# Design review: an antibody Fv against the molybdopterin synthase sulfur carrier subunit

A histidine on one of the target's strands sits where the antibody's first light-chain loop gathers its polar side chains. The target is the molybdopterin synthase sulfur carrier subunit of Pyrenophora tritici-repentis, and the site also takes in proline-bearing loops and a helix with both charges. All structures and binding outcomes here are computer predictions, not measurements.

Target sequence: MAPGKAPAGHFSILYFAAASTFTGKTSEHLPAPVRARHVFTMLEERYPGIGDKVLSSCAVTVNLEYVDIGEEDAEQQIEEGDEVAIIPPVSSG

Starting Fv: VH: QVQLVQSGAEVKKPGASVKVSCKASGYTFSDNFINWMRQAPGQGLEWMGWILDIEGHPTYADKFQGRVTFTLDTSISTAYMELSRLRSDDTAVYYCARDDTDTLALEYWGQGTLVTVSS VL: DVVMTQSPLSLPVTLGQPASISCRSSQSLLDSDGDDILHWYLQKPGQSPQLLIYLASNRASGVPDRFSGSGSGTDFTLKISRVEAEDVGVYYCMQTIDKPLTFGQGTKLEIK

This is the structural model for those sequences.
Amino acid sequence: MAPGKAPAGHFSILYFAAASTFTGKTSEHLPAPVRARHVFTMLEERYPGIGDKVLSSCAVTVNLEYVDIGEEDAEQQIEEGDEVAIIPPVSSG
Amino acid sequence: QVQLVQSGAEVKKPGASVKVSCKASGYTFSDNFINWMRQAPGQGLEWMGWILDIEGHPTYADKFQGRVTFTLDTSISTAYMELSRLRSDDTAVYYCARDDTDTLALEYWGQGTLVTVSS
Amino acid sequence: DVVMTQSPLSLPVTLGQPASISCRSSQSLLDSDGDDILHWYLQKPGQSPQLLIYLASNRASGVPDRFSGSGSGTDFTLKISRVEAEDVGVYYCMQTIDKPLTFGQGTKLEIK
């Protein structure tokens, strides 16, 4: 099944587990294009504290492929219509 | 309170260019689109394109591609629209407007800038 | 391009009576979150447009509750339960799901 349609000029971001709890959302749309490194900056501006509390330990995917958004893939461009997922580790407890 | 204040009215001859400014106050640029629209006398609204306000990435409606340029000067929180090779049918009120990420709508509008193109 | 078609284009209304404006899109305006990416604006005489309704049915801040929006997909309606003198102007629907962003032709509301 093809991904759902995002509004013009936006990419989709999905929040799982602690990311969903911290943001109070399961998904939203954010403006594109942006470099991958800026996604974390956007999130910190919108949800103060998310960097230390959630993003530091999360996995990130872009279109279902894992990326190292804070390091080697920091310059990867997130395009209009892309899907980004924020996937924190799930604790056993 | 967010405000967008545009530069004053302009009268131009065909073939000239016009540059309209849109100064934002009441917020810091933070990943919003600054949109440009125009409205010919007695007519409806037409979207010309937008520029993402922190990275300066412009997108132009196809109709204006090649004639319009959007730029930013972030040091003074100002967006610019320059339309070249003006024709009489470019006579219109030009508006800037900022979107909102949550509503996805154009929530804040400048007051408009009348550009009159006549020979 | 997504074509937005409003009806009526001219709407004379008696003060205190209801008014209804239709907006139809040539394509679905639904996004992946299930929101209809359709907005309503009022342009009062001599003024810039002002946002009334966003995402089909949500009133913008400061907008009186006599304004309501409804519809989904391709068919949308703006209703004014009791028209007041300050409601005079041109109403536009606008979609922001696809580029170019497009407006309806406008509906001019007048007090008769």

Numbering is sequential along each chain. Binder residues are marked HC (heavy chain) or LC (light chain), and unmarked residues, such as that histidine, H29, belong to the target. Each variant is built on the current lead, initially the starting Fv.

## CDR-H1, CDR-H3 and the target helix

The variant with HC D31A, HC T101E, LC I97M and LC K99L is predicted to bind about as tightly as the current lead. HC A31 keeps its contact with M42 but gives up a hydrogen bond to H38 and a salt bridge to R46, while removing a like charge near E45. HC E101 settles against R46, LC M97 reaches P7, and LC L99 trades the E80 salt bridge for contact with A8. Gains and losses may cancel, and none of the mutations is kept.

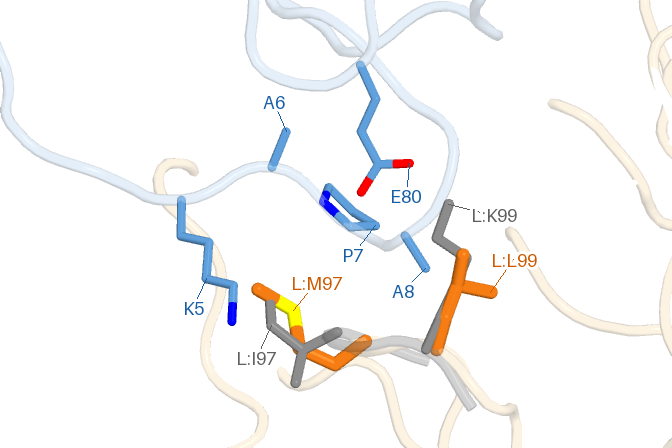
LC I97M and LC K99L near target K5, P7, A8 and E80, with old side chains gray, new ones orange and target residues blue. Dashes in these pictures mark polar contacts in a single prediction; a bond that most other predictions lack is treated as absent in the text.

With HC D31K, LC T96Y, LC D98Q and LC K99S installed, the Fv is expected to be an inferior binder. HC K31 lies against P31, V34 and M42, and LC Y96 against A8 and H10. However, the salt bridges to R46 and E80 disappear, and LC Q98 holds K5 by a hydrogen bond alone. Lost charge pairing plausibly outweighs the new packing, and the variant is set aside.

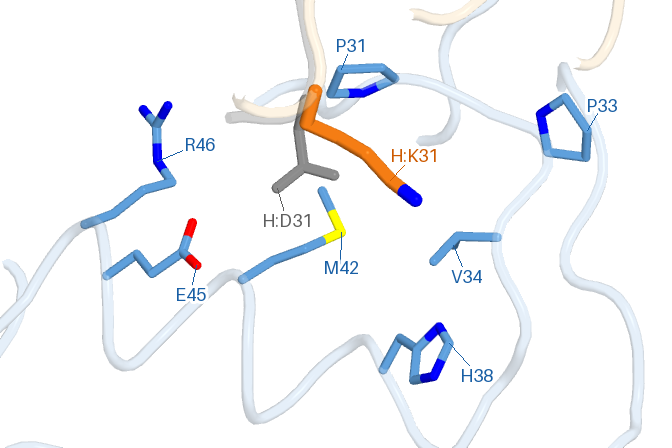
HC D31K among target P31, V34, H38, M42, E45 and R46.

The pair HC F29S and HC T101E seems not to matter for predicted binding. HC position 29 has no stable contact with either side chain. HC E101 hydrogen bonds to H10 and rests on P31, where threonine only grazed the target, but HC F33 loses H10. The current lead stands.

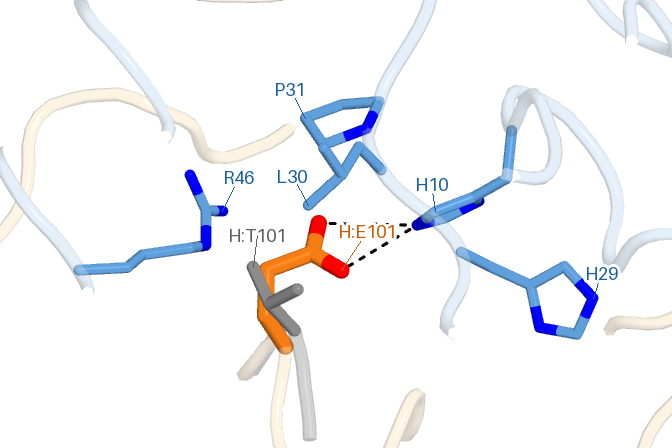
HC T101E beside target H10, P31 and R46.

The sequence containing HC D31Y, HC H57S, HC T101L and LC K99L binds with essentially unchanged tightness in the model. HC Y31 gives up aspartate's polar contacts and lies on V34 and M42, while HC L101 meets P31 and R46. HC S57 still touches P33, and LC L99 again exchanges E80 for A8. More hydrophobic contact here brings no evident advantage, and nothing carries forward.

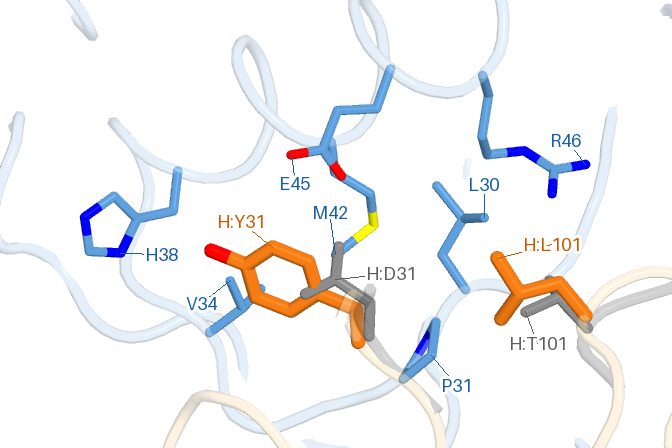
HC D31Y and HC T101L with target P31, V34, M42 and R46.

## The surface around P7, H10 and H29

In a word, the prediction for HC F29S, HC L104F, LC I97M and LC D98E together is better. HC F104 keeps leucine's contacts with P7 and H10 and extends to H29, as might suit a flat ring among proline and histidine rings. LC M97 adds A6 and P7, LC E98 preserves the K5 salt bridge, and HC S29 only skims E45. HC F29S and LC I97M have each appeared in a neutral variant, which hints at the phenylalanine without isolating it. All four mutations enter the current lead.

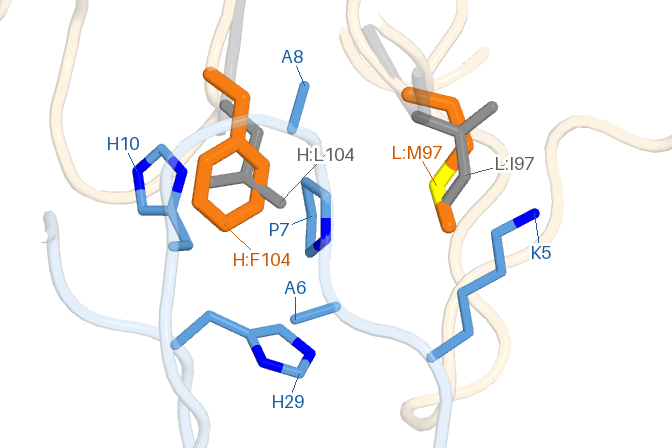
LC I97M and HC L104F with target K5, A6, P7, H10 and H29.

The complex with the HC F104G and LC M97L variant is predicted to be less tight than that of the current lead. Glycine has no side chain to offer P7, H10 or H29. LC L97 retains K5 and the backbone hydrogen bond to A8 but lets go of A6 and P7. Both mutations strip packing from the same patch, the likely cause of the decline, and neither is kept.

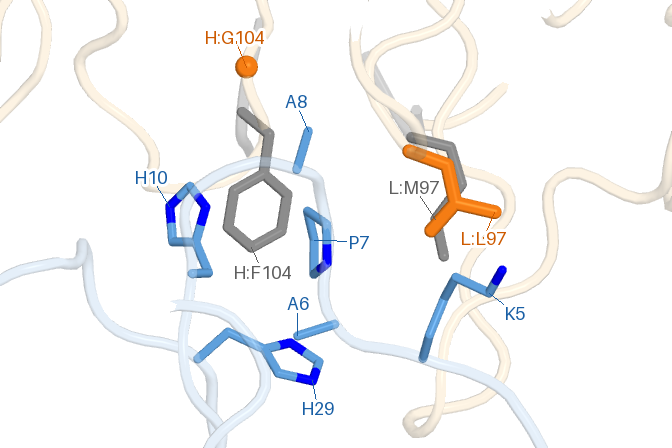
LC M97L and HC F104G with target A6, P7, H10 and H29.

With HC T28I, HC F104Y, LC D33N and LC E98D in place, the model gives an equivalent binder. Tyrosine covers the same residues as phenylalanine, LC N33 still hydrogen bonds to S27 and H29, and LC D98 still pairs with K5. HC I28 makes no lasting contact. The contact chemistry is largely conserved, and the current lead is unchanged.

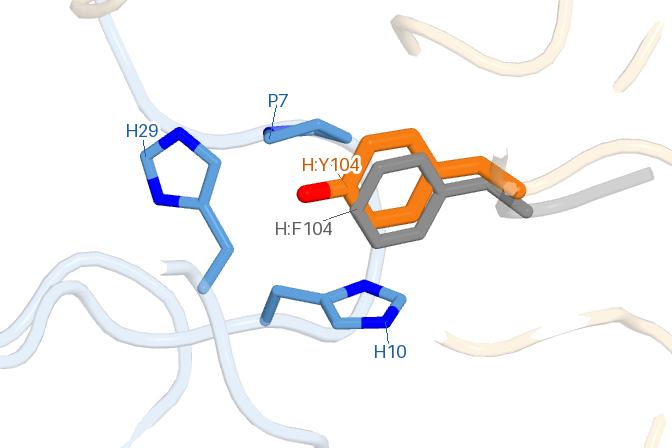
HC F104Y beside target P7, H10 and H29.

## The first and second CDRs

The combination of HC D31G and HC H57S seems to help predicted binding slightly. Both new residues make little contact: HC G31 gives up the H38 hydrogen bond and most contact with M42, and HC S57 only brushes P33. Meanwhile HC E55 gains a salt bridge to R35 and a hydrogen bond to H38. The small benefit may come from these bonds or from removing an acid near E45. Both mutations carry forward.

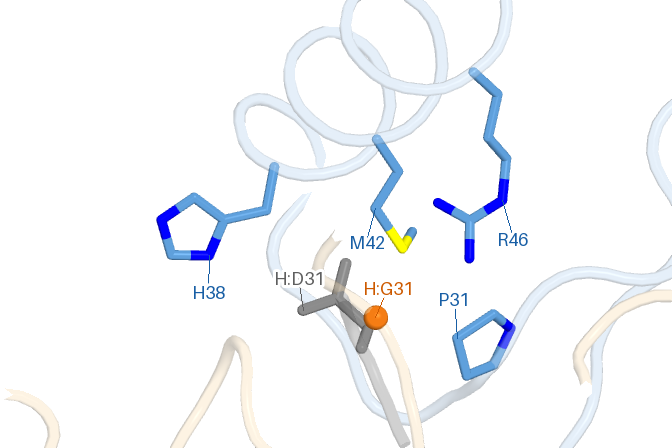
HC D31G near target P31, H38, M42 and R46.

The sequence containing HC S30E and LC S32N is computed to bind about as tightly as the current lead. HC E30 leaves serine's partner E45 for R46. LC N32 adds a hydrogen bond to S12 and contact with K5, but LC D31 and LC D33 lose their hydrogen bonds to H29. Polar contacts appear merely to be redistributed, and neither mutation is retained.

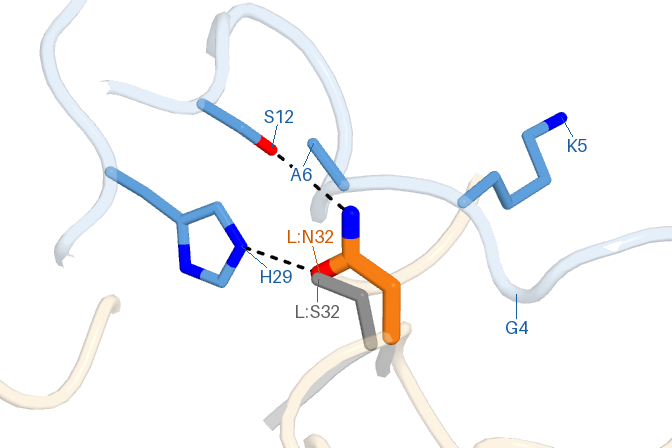
LC S32N with target G4, K5, S12 and H29.

For HC E55D with HC F104L, the one-word prediction is worse. The shorter HC D55 no longer reaches V34, R35 or H38, and HC L104 keeps P7 and H10 but loses H29. HC S30 also releases E45. This variant alone cannot apportion the loss between its mutations, and the current lead stays.

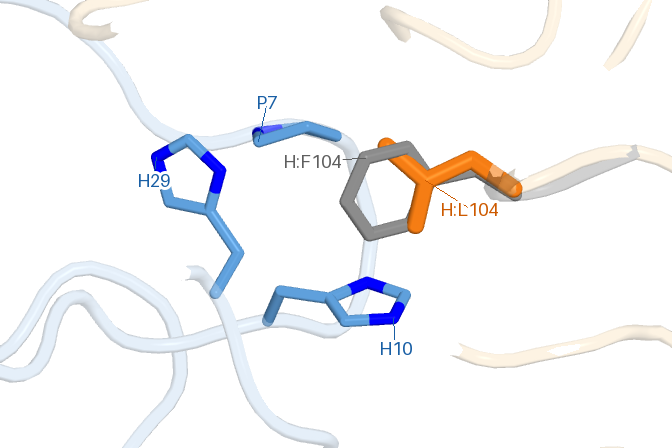
HC F104L beside target P7, H10 and H29.

The variant with HC E55D and LC E98Y forms a modelled complex about as tight as the current lead's. HC D55 sheds the same contacts as before, and LC Y98 leans on K5 in place of a salt bridge. New heavy-chain packing on P33 and V34 may compensate, though the contacts do not fully explain the tie. Unless the tyrosine masks a cost, this points to HC F104L as the main liability in the previous variant. Neither mutation is adopted.

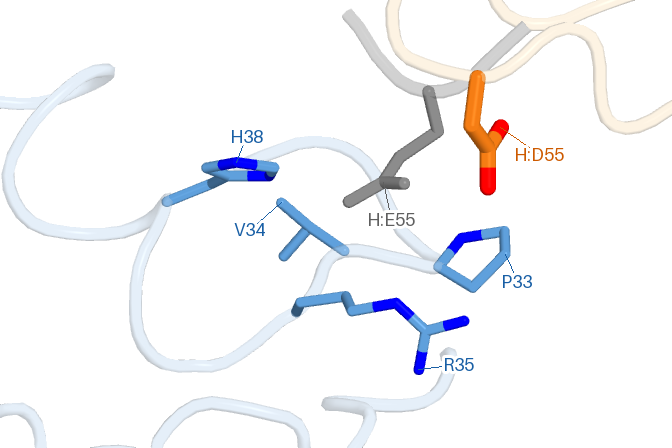
HC E55D near target P33, V34, R35 and H38.

Once HC S30K, HC G31Q, HC W50L and HC L52W are installed, the Fv is predicted to be a poorer binder. HC K30 loses the hydrogen bonds to E45, although HC Q31 supplies another. HC W52 gains P33, but HC L50 abandons the A8 and G9 surface that tryptophan covered, and HC I54 slips off H38. Uncovering those small residues, or crowding CDR-H2 with a new ring, could account for the result. The set is dropped.

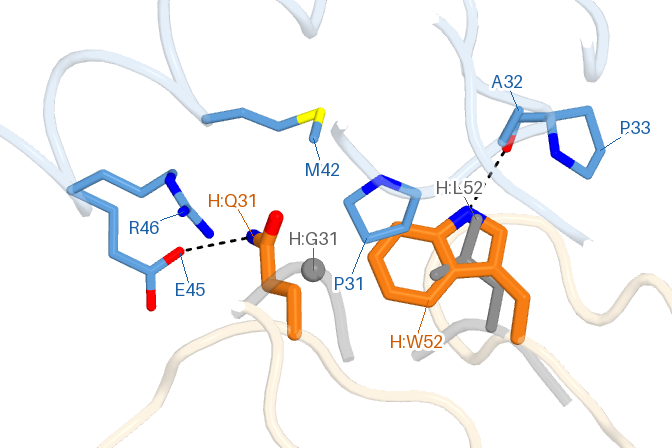
HC L52W and HC G31Q with target P31, A32, P33 and E45.

## The light-chain loops and charged flanks

HC F104Y with LC K99L appears to make no difference to predicted binding. Tyrosine keeps the ring contacts and adds a hydrogen bond to H29, while LC D31 and LC D33 lose theirs, so the histidine may simply be changing partners. LC L99 once more swaps the E80 salt bridge for contact with A8. The current lead remains.

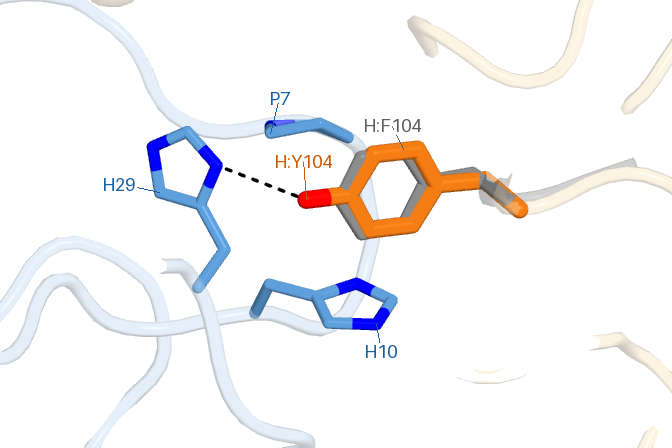
HC F104Y with target P7, H10 and H29.

The sequence containing HC E55I and LC E98W binds more loosely in the model and is not kept. HC I55 touches V34 and H38 but cannot make glutamate's polar bonds. LC W98 loses K5 and hardly reaches A8, and HC S30 lets go of E45. The neutral HC E55D and LC E98Y variant lacks the same salt bridges, so their loss is an incomplete explanation. Leaving K5 altogether, or having no acid at HC position 55, may be the difference.

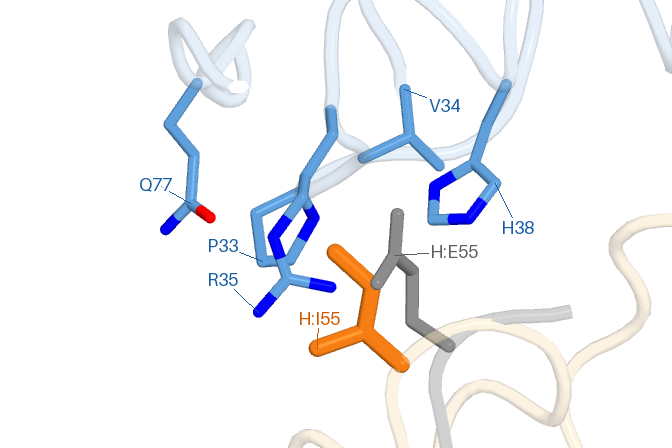
HC E55I near target V34, R35 and H38.

Summed up in a word, HC T28I, HC D53I, HC T101E and LC D33Q together are predicted to be better. LC Q33 leaves H29 and hydrogen bonds to both the backbone and side chain of S27. HC E101 loses threonine's hydrogen bond to R46 but stays against it, where a negative charge may be favorable. HC I28 only grazes E45, which gains a hydrogen bond from HC Y27. HC position 53 has no stable contact before or after, so any effect is probably indirect. No mutation can be credited alone, and all four are kept.

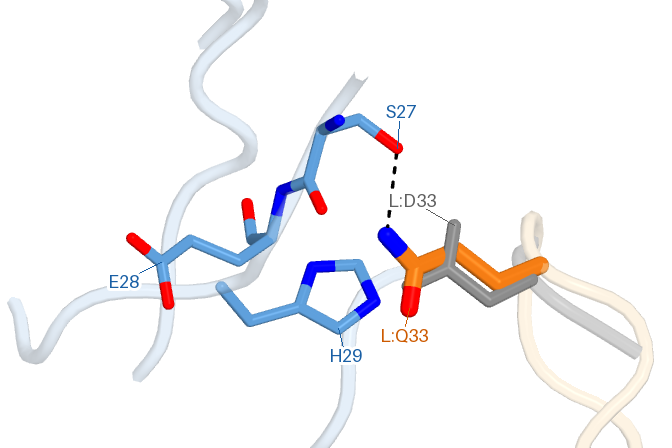
LC D33Q beside target S27, E28 and H29.

## The interface as a whole

This variant is the best overall, with a confidently modelled interface and predicted binding far better than the start's. Its heavy chain carries T28I, F29S, D31G, D53I, H57S, T101E and L104F, and its light chain carries D33Q, I97M and D98E.

Final Fv: VH: QVQLVQSGAEVKKPGASVKVSCKASGYISSGNFINWMRQAPGQGLEWMGWILIIEGSPTYADKFQGRVTFTLDTSISTAYMELSRLRSDDTAVYYCARDDEDTFALEYWGQGTLVTVSS VL: DVVMTQSPLSLPVTLGQPASISCRSSQSLLDSQGDDILHWYLQKPGQSPQLLIYLASNRASGVPDRFSGSGSGTDFTLKISRVEAEDVGVYYCMQTMEKPLTFGQGTKLEIK

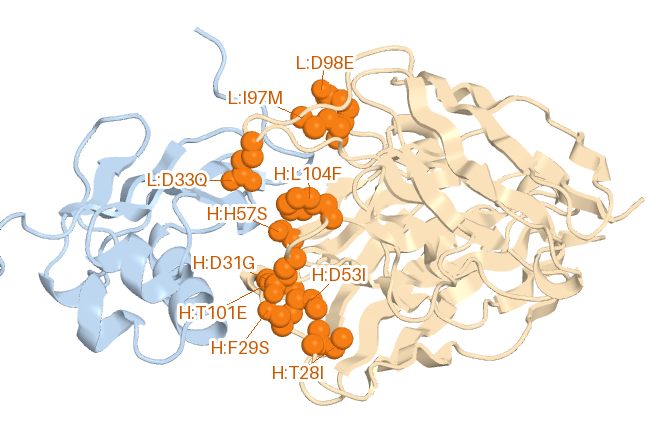
The final complex, with the target pale blue, the binder pale orange and side chains that differ from the start as orange spheres.

The predictions most consistently favor an aromatic ring at HC position 104, spanning P7, H10 and H29, with phenylalanine and tyrosine apparently interchangeable. Nearby, the favored design places LC M97 along K5 and P7, HC W50 over A8 and G9, and light-chain backbone hydrogen bonds on K5 and A8. HC F33 and HC L52 give P31 hydrophobic cover, and HC I54 does the same for the helix, although these positions are untested individually.

Around that packing, the favored side chains are polar: LC Q33 at S27, HC S30 at E45, and acids at HC positions 101 and 102 near R46. A glycine at HC position 31 is sufficient. HC E55, LC E98 and LC K99 pair with R35, K5 and E80 respectively, though each bridge is lost in some variant without a predicted penalty. With the caveat that the mutations come in groups, the predictions argue against shrinking HC F104, moving the CDR-H2 tryptophan from position 50 to 52, combining a lysine at HC position 31 with lost light-chain salt bridges, and replacing HC E55 and LC E98 together with bulky hydrophobic residues.